Design review: a minibinder against a GyrI-like domain

The starting design is a 79-residue helical minibinder that sits with its third and fourth helices, and the loop between them, against a GyrI-like small molecule binding domain-containing protein from the Terrabacteria group. Nothing here is measured in a lab: every structure and every call on an effect is computed.

Target sequence: MGAEQQRGGETDIGYPVRCERWPAFDLIGFTKIVSSGGEQYDAVRGDGRWEVLRRMAGADQRIYGVASHDAECPEGRYRYTVAVREPAGPCARDDLFPIHIGESEWLVFTLTHFGRQYGAFWQDNPYALTRKLGREFNRAVGLHLDVFDASEDDSMEFWMPVLAGKEGPQ

Starting design: SEKILEIVRKDQPDDSRAAIIDFLKEIEGKSPETRYDKVIDEVEKEASKYKGDMKQVDKYLKVVDKLKEAKKEELEELR

Structure prediction before any mutation:
Amino acid sequence: MGAEQQRGGETDIGYPVRCERWPAFDLIGFTKIVSSGGEQYDAVRGDGRWEVLRRMAGADQRIYGVASHDAECPEGRYRYTVAVREPAGPCARDDLFPIHIGESEWLVFTLTHFGRQYGAFWQDNPYALTRKLGREFNRAVGLHLDVFDASEDDSMEFWMPVLAGKEGPQ
Amino acid sequence: SEKILEIVRKDQPDDSRAAIIDFLKEIEGKSPETRYDKVIDEVEKEASKYKGDMKQVDKYLKVVDKLKEAKKEELEELR
Repeated sequence: MGAEQQRGGETDIGYPVRCERWPAFDLIGFTKIVSSGGEQYDAVRGDGRWEVLRRMAGADQRIYGVASHDAECPEGRYRYTVAVREPAGPCARDDLFPIHIGESEWLVFTLTHFGRQYGAFWQDNPYALTRKLGREFNRAVGLHLDVFDASEDDSMEFWMPVLAGKEGPQ
Repeated sequence: SEKILEIVRKDQPDDSRAAIIDFLKEIEGKSPETRYDKVIDEVEKEASKYKGDMKQVDKYLKVVDKLKEAKKEELEELR
């Protein structure tokens, strides 16, 4: 039995959500200039590079999908990198692309059935979901993350960088 | 309303500007706060169509920022 809302119902966003604070960190992975992220996932899964990333993921156990933009991107195209946290030791590979992720707080939305939920999640508009939770997109970070468990379960986390929570009367 | 229209005419990307202006006419009778909130929703919806294309998304989120600041200023003036 839920409590009755005093000001009206605006708390249902339809996804499990948590907030995390993370220092800046670095990703390294396979990149491609694409028209959609699916192009890069198809390429990486199709030629065994997903398994390379799984082995590189180490204790973190995560594979990150990141859209970014740089001077090499033609109009209408962007860079999509499928990556892991940069390992501490030396790396023998010369075909990996680094991405720096700035320090931020993050809203983390869980899509427990990614294959069925991804389209609906974007139709629900994650920027609006972020605003409904009282948070603001952190444009200084300027990207969000699609995060998969390296064990290949059917879930995905969507990481939205947000400005630090406001100091109100505590 | 006048400030919202000014921002949209000046800063909304071309691909959706006319549609947002038409939407503003549709909600003309709503309170200032409601008009800001609804237009911000519409601009965020346009941003979400680009998903991971953060260069395009940023163009729309800059408009959202301007609308939020104008909302704050206008609501303070109405007190």

Binder helix 3 lies along a helical stretch of the target that carries W122, Y127 and R131. The binder's connecting loop reaches the target's W122 and Y78. Binder helix 4 covers the target's Y127, F137 and H144 and runs past its R139. This design is the first running best.

Step 1. The replacement is K to D at position 62, in binder helix 4, where the lysine holds a positive charge close to the target's R139. The variant's predicted affinity rises above the running best. D62 forms a salt bridge with R139, and the binder's D58 and L61 gain backbone hydrogen bonds with the same arginine, although its E44 loses some contacts. Turning a repulsion into an attraction is the likely reason for the gain. D62 is carried forward.

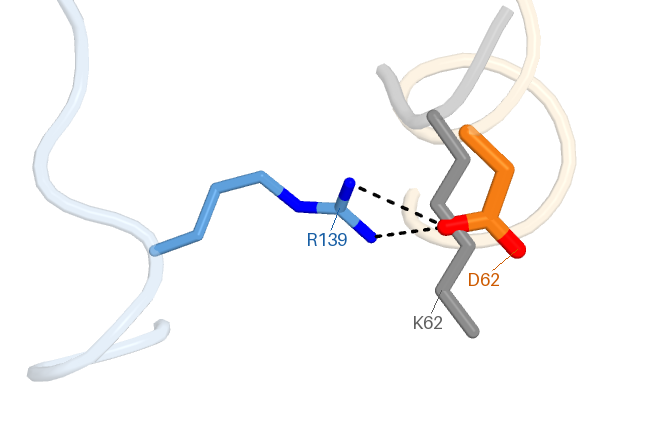
K to D at position 62 beside the target's R139, with the old side chain in gray, the new one in orange and target residues in blue. The close-ups each come from a single predicted structure, whose polar contacts are dashed; some don't hold up in repeat predictions, and the text doesn't count them.

Step 2. The replacement is K to E at position 72, further along helix 4, where the lysine has no steady contact with the target. In simulations of the complex, the variant is predicted to bind about as favorably as the running best. The glutamate finds no partner either, so the charge reversal is probably too far from the target to matter. K72 stays.

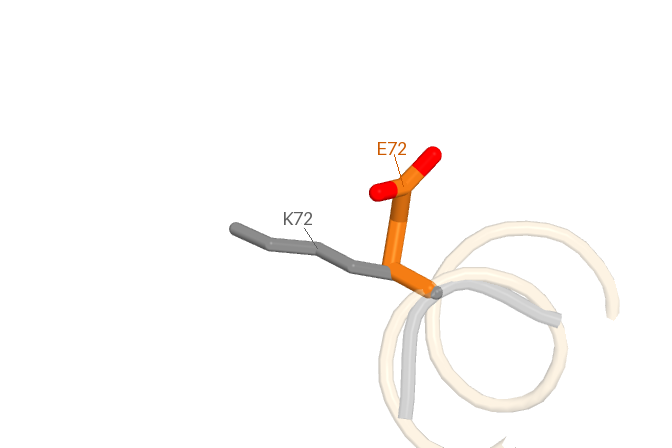
K to E at position 72, with no target residue near enough to draw.

Step 3. The replacement is E to D at position 44, in helix 3, where the glutamate rests on the target's Y127 and forms a salt bridge with its R131. This shortening is worth a look, because it is predicted to impair binding. D44 keeps the same contacts, so they do not explain the loss. A side chain shorter by one carbon may make them with poorer geometry. E44 stays.

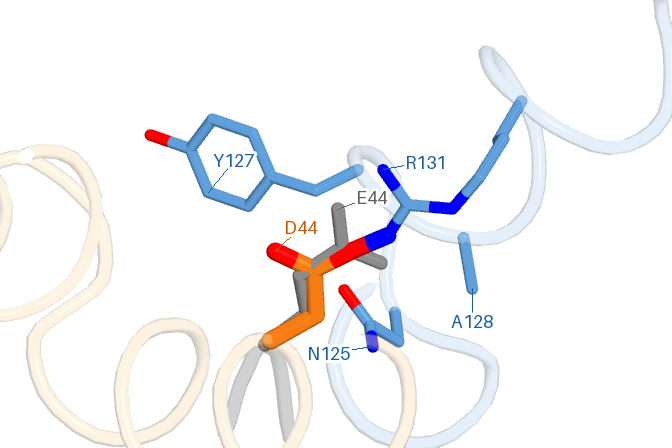
E to D at position 44, with the target's N125, Y127, A128 and R131.

Step 4. The replacement is D to S at position 53, in the connecting loop, where the aspartate lies against the target's Y78. The resulting design is predicted to be a much looser binder than the running best. It settles into no reliable pose, so there are no new contacts to read. Serine gives up both reach and charge, either of which may help seat the loop. D53 stays.

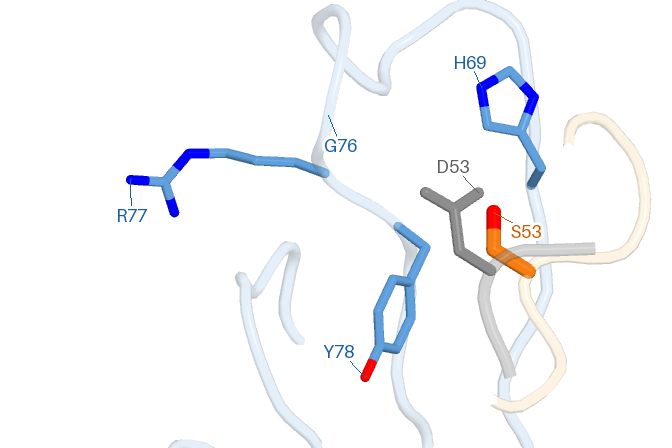
D to S at position 53, with the target's H69, G76, R77 and Y78.

Step 5. The replacement is E to K at position 44, reversing the charge of the residue that touches the target's Y127 and pairs with its R131. The variant's computed affinity sinks below the running best. The binder shifts on the target, K44 makes only a backbone hydrogen bond with the target's N125, and the binder's D41 also loses its salt bridge to R131. A positive side chain facing an arginine plausibly pushes helix 3 out of place. E44 stays.

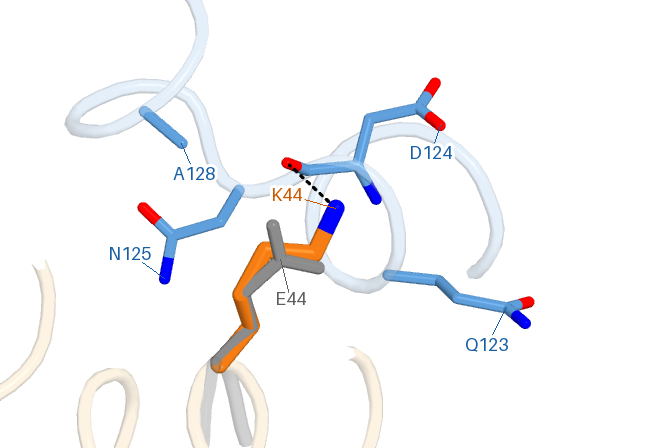
E to K at position 44, with the old binder laid onto the new pose and the target's Q123, D124, N125 and A128.

Step 6. The replacement is M to F at position 54, near the start of helix 4, where the methionine nestles against the target's F137, G142 and H144. In simulations, the variant is predicted to bind more favorably than the running best. F54 keeps those partners and adds the target's S68, H69 and L143. A flat, rigid ring seems to fill this pocket more completely than a flexible methionine. The binder's E44 also regains its hydrogen bond with N125 and packs against A128 and R131, while its D53 leaves Y78. F54 is carried forward alongside D62.

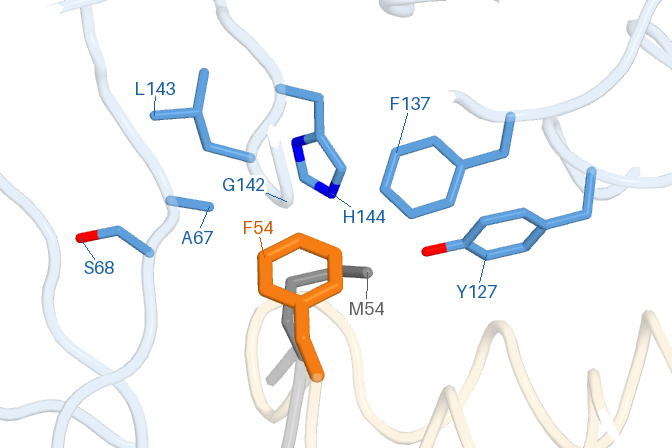
M to F at position 54, with target residues including S68, F137, G142, L143 and H144.

Step 7. The replacement is E to D at position 44, now in the design carrying F54, where the glutamate touches the target's N125, Y127 and A128 and pairs with its R131. The edit deserves a look in this setting, because it is predicted to impair binding severely. D44 holds the hydrogen bond and salt bridge but loses its packing. The binder's D41 no longer pairs with R131, and its S48 comes off Y127. Glutamate's extra length appears to help the rest of helix 3 sit properly. E44 stays.

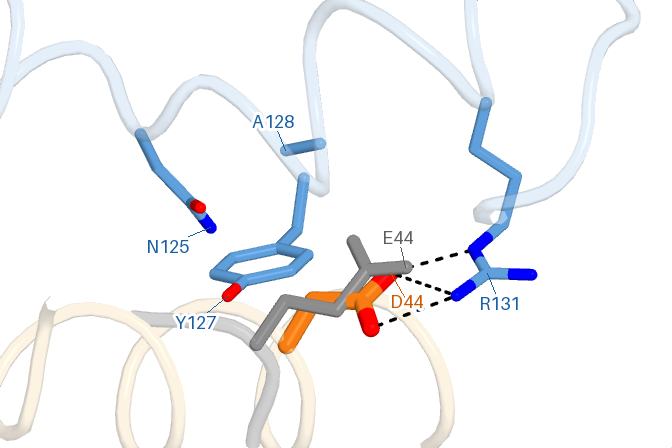
E to D at position 44 in the F54 design, with the target's N125, Y127, A128 and R131.

Step 8. The replacement is F to W at position 54, where the phenylalanine contacts the target's S68, H69, F137 and G142 through H144. The result is expected to be a looser binder than the running best. W54 gains a hydrogen bond to the backbone of G142 but loses S68 and H69. Next door, the binder's D53 loses the hydrogen bonds it makes in the running best to H69 and the backbone of G76. The larger ring probably cannot fit without disturbing the loop. F54 stays.

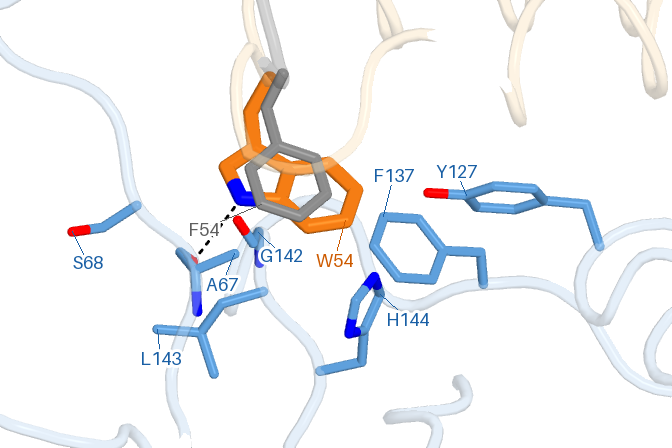
F to W at position 54, with target residues including S68, F137, G142, L143 and H144.

Step 9. The replacements are D to Y at position 53 and D to Q at position 65. The binder's D53 hydrogen bonds to the target's H69 and G76, while its D65, in helix 4, pairs with R139 and sits near the like-charged E136. The variant's predicted affinity sinks far below the running best. Y53 rests on H69 without the hydrogen bonds, and Q65 only grazes E136, with no salt bridge. Both positions lose polar anchors, so the damage cannot be assigned to either alone. Both aspartates stay.

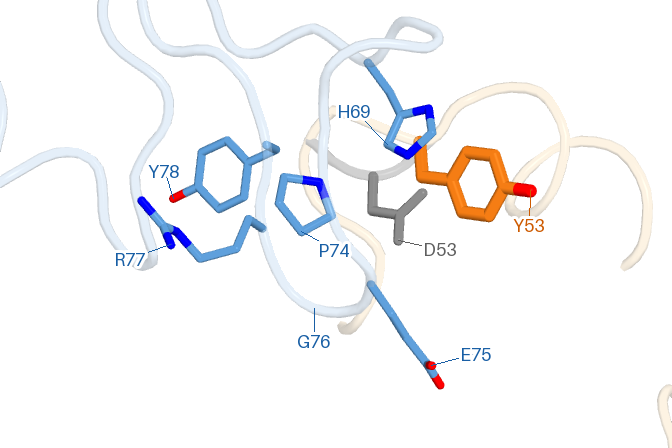
D to Y at position 53, with the target's H69, P74, E75, G76, R77 and Y78.

Step 10. The replacement is S to D at position 31, in a binder loop where the serine makes no lasting contact with the target. In simulations, the variant is expected to bind about as favorably as the running best. D31 is also out of contact, which probably explains why the added charge has little effect. S31 stays.

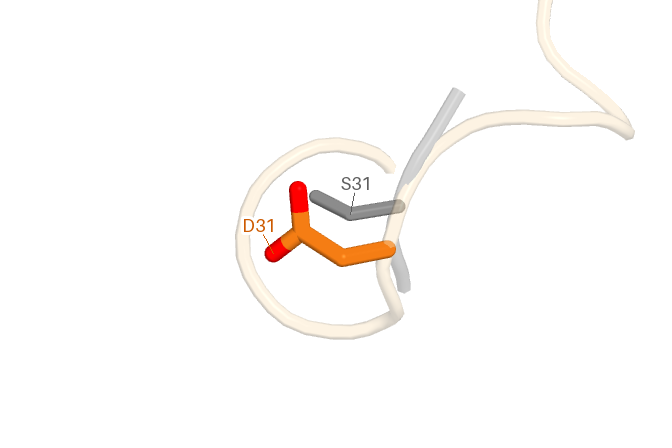
S to D at position 31, with no target residue near enough to draw.

Step 11. The replacement is S to E at position 48, in helix 3, where the serine tucks against the target's W122 and Y127. This one merits attention, because it is predicted to weaken binding greatly. The model cannot place the variant with confidence. A likely reading is that the space beside these aromatic rings suits a small, neutral side chain and cannot take a long, charged one. S48 stays.

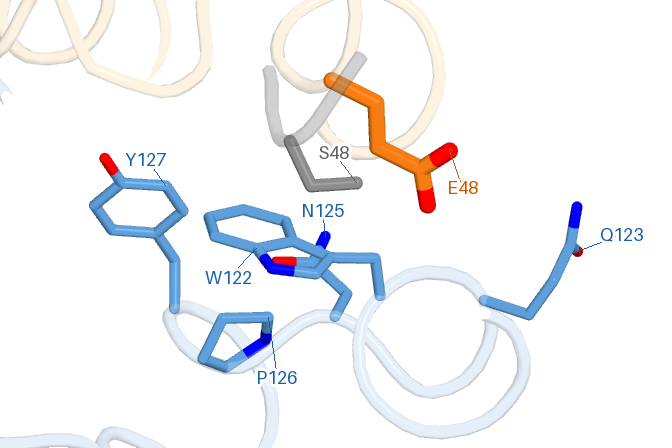
S to E at position 48, with the target's W122, Q123, N125, P126 and Y127.

Step 12. The replacements are E to D at position 44 and D to N at position 58. The binder's E44 spans the target's N125, Y127, A128 and R131, and its D58, in helix 4, forms a salt bridge with R139. The resulting design is modelled as a much looser binder than the running best. N58 still touches R139 but has no charge to pair with it. D44 keeps its contacts here, yet the binder's I40 and D41 lose R131 and its S48 loses Y127. Because D44 alone causes a large predicted drop in step 7, the cost of N58 is unknown. Neither replacement is kept.

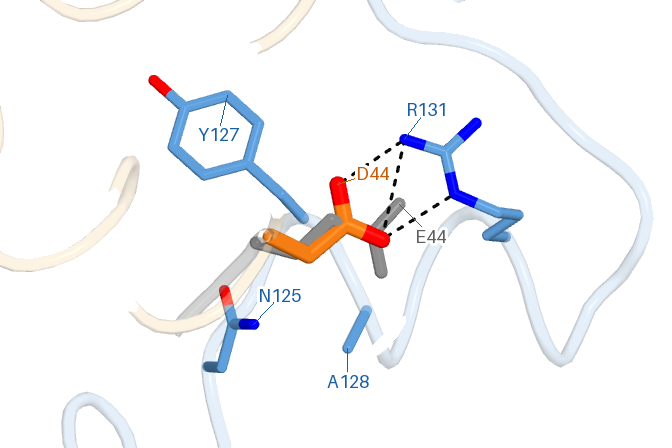
E to D at position 44, shown with the target's N125, Y127, A128 and R131.

Step 13. The replacement is K to Q at position 51, in the connecting loop, where the lysine lies against the target's Y78 and W122. The variant's computed affinity falls far below the running best. Q51 keeps W122 but loses Y78, and the binder's I40 and E44 lose contacts in helix 3. A long, positive side chain is a natural partner for aromatic rings, and the shorter, neutral glutamine may be a poor substitute. K51 stays.

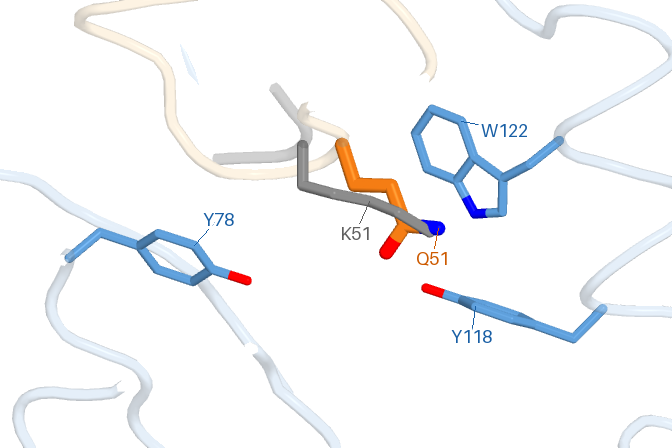
K to Q at position 51, with the target's Y78, Y118 and W122.

Step 14. The replacement is E to H at position 44, where the glutamate packs along the target's helical stretch and pairs with its R131. In simulations, the variant is predicted to bind far less favorably than the running best. The pose shifts, H44 touches only the target's N125, and the binder's I40, D41 and S48 lose their hold on R131 and Y127. Together with the aspartate and lysine results, this suggests that the site needs both glutamate's negative charge and its reach. E44 stays.

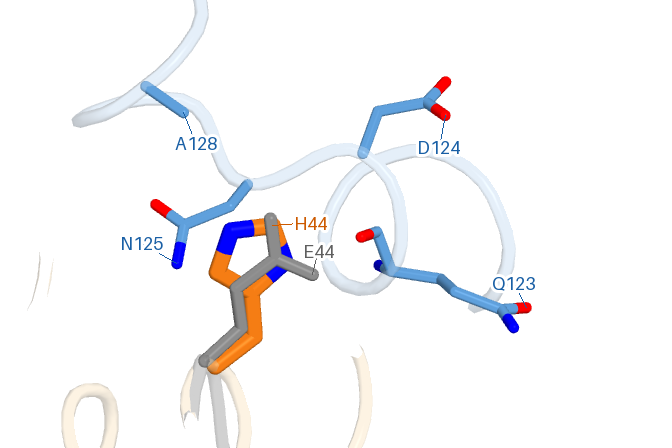
E to H at position 44, with the old binder laid onto the new pose and the target's Q123, D124, N125 and A128.

Step 15. The replacement is K to L at position 51, putting a hydrophobic side chain where lysine meets the target's Y78 and W122. The swap is worth a look, because it is expected to impair binding. L51 touches both rings, but the binder's D53 loses its hydrogen bonds to H69 and G76, and its F54 loses S68. Hydrophobic contact alone seems insufficient, which, as with glutamine, points to a role for length or positive charge. K51 stays.

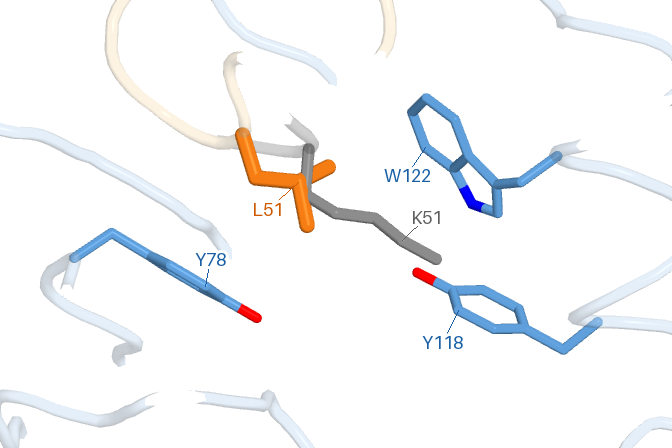
K to L at position 51, with the target's Y78, Y118 and W122.

Step 16. The replacement is F to V at position 54, where the ring occupies the pocket lined by the target's F137, G142, L143 and H144. The result is predicted to be a far looser binder than the running best. No dependable pose emerges. Valine probably leaves much of the pocket empty, and its branched side chain is also less suited to a helix. F54 stays.

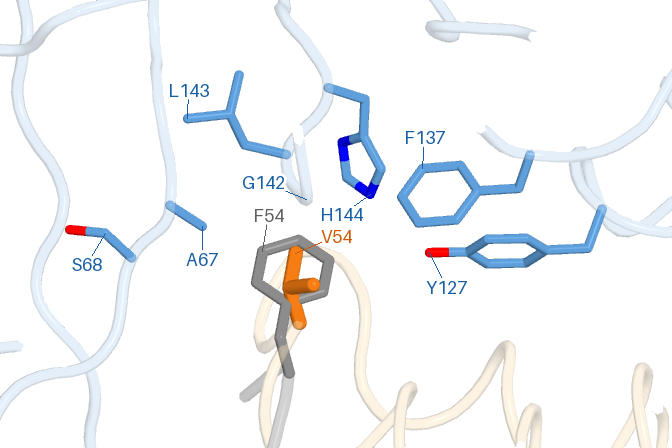
F to V at position 54, with target residues including S68, F137, G142, L143 and H144.

Step 17. The replacements are D to F at position 41 and K to R at position 51. The binder's D41, in helix 3, forms a salt bridge with the target's R131, and its K51 lies against Y78 and W122. The variant's predicted affinity rises above the running best. F41 trades the salt bridge for packing on the target's A128, while R51 keeps both aromatic partners. The gain could come from the new hydrophobic contact, from arginine's flat, charged group lying against the rings, or from both, since neither replacement is tested alone. Both are carried forward.

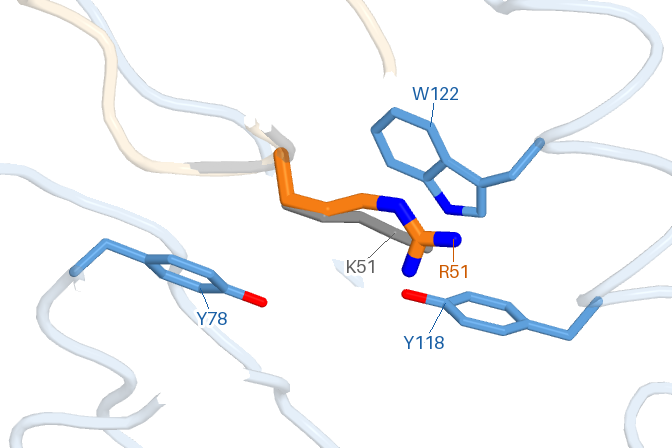
K to R at position 51, with the target's Y78, Y118 and W122.

The overall best design is the one from step 17, which differs from the start by F41, R51, F54 and D62. It is predicted to bind far better than the starting design, and its interface is modelled with confidence.

Final design: SEKILEIVRKDQPDDSRAAIIDFLKEIEGKSPETRYDKVIFEVEKEASKYRGDFKQVDKYLDVVDKLKEAKKEELEELR

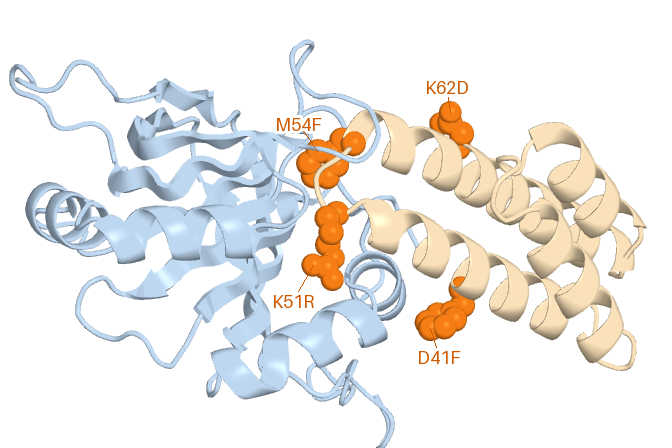
The whole final complex, with the target in pale blue, the binder in pale orange and the side chains that differ from the start as orange spheres.

The predictions favor a binder that fills the pocket by the target's F137 and H144 and meets both of the nearby arginines with acids. At binder position 54, phenylalanine does best, ahead of methionine and the bulkier tryptophan, while valine fares very poorly. Position 44 favors glutamate facing the target's R131, and aspartate, lysine and histidine are all worth avoiding. The target's R139 favors aspartate over lysine at binder position 62. It also pairs with the binder's D58 and D65, whose separate contributions are untested.

Near the target's W122, the predictions favor the small serine over glutamate at binder position 48, and a long, positive side chain over glutamine or leucine at 51. Aspartate is the safest choice at 53, where it hydrogen bonds to the target's H69 and G76. Phenylalanine at 41 is supported only in combination with arginine at 51. Charge changes at binder positions 31 and 72, away from the interface, offer no predicted benefit.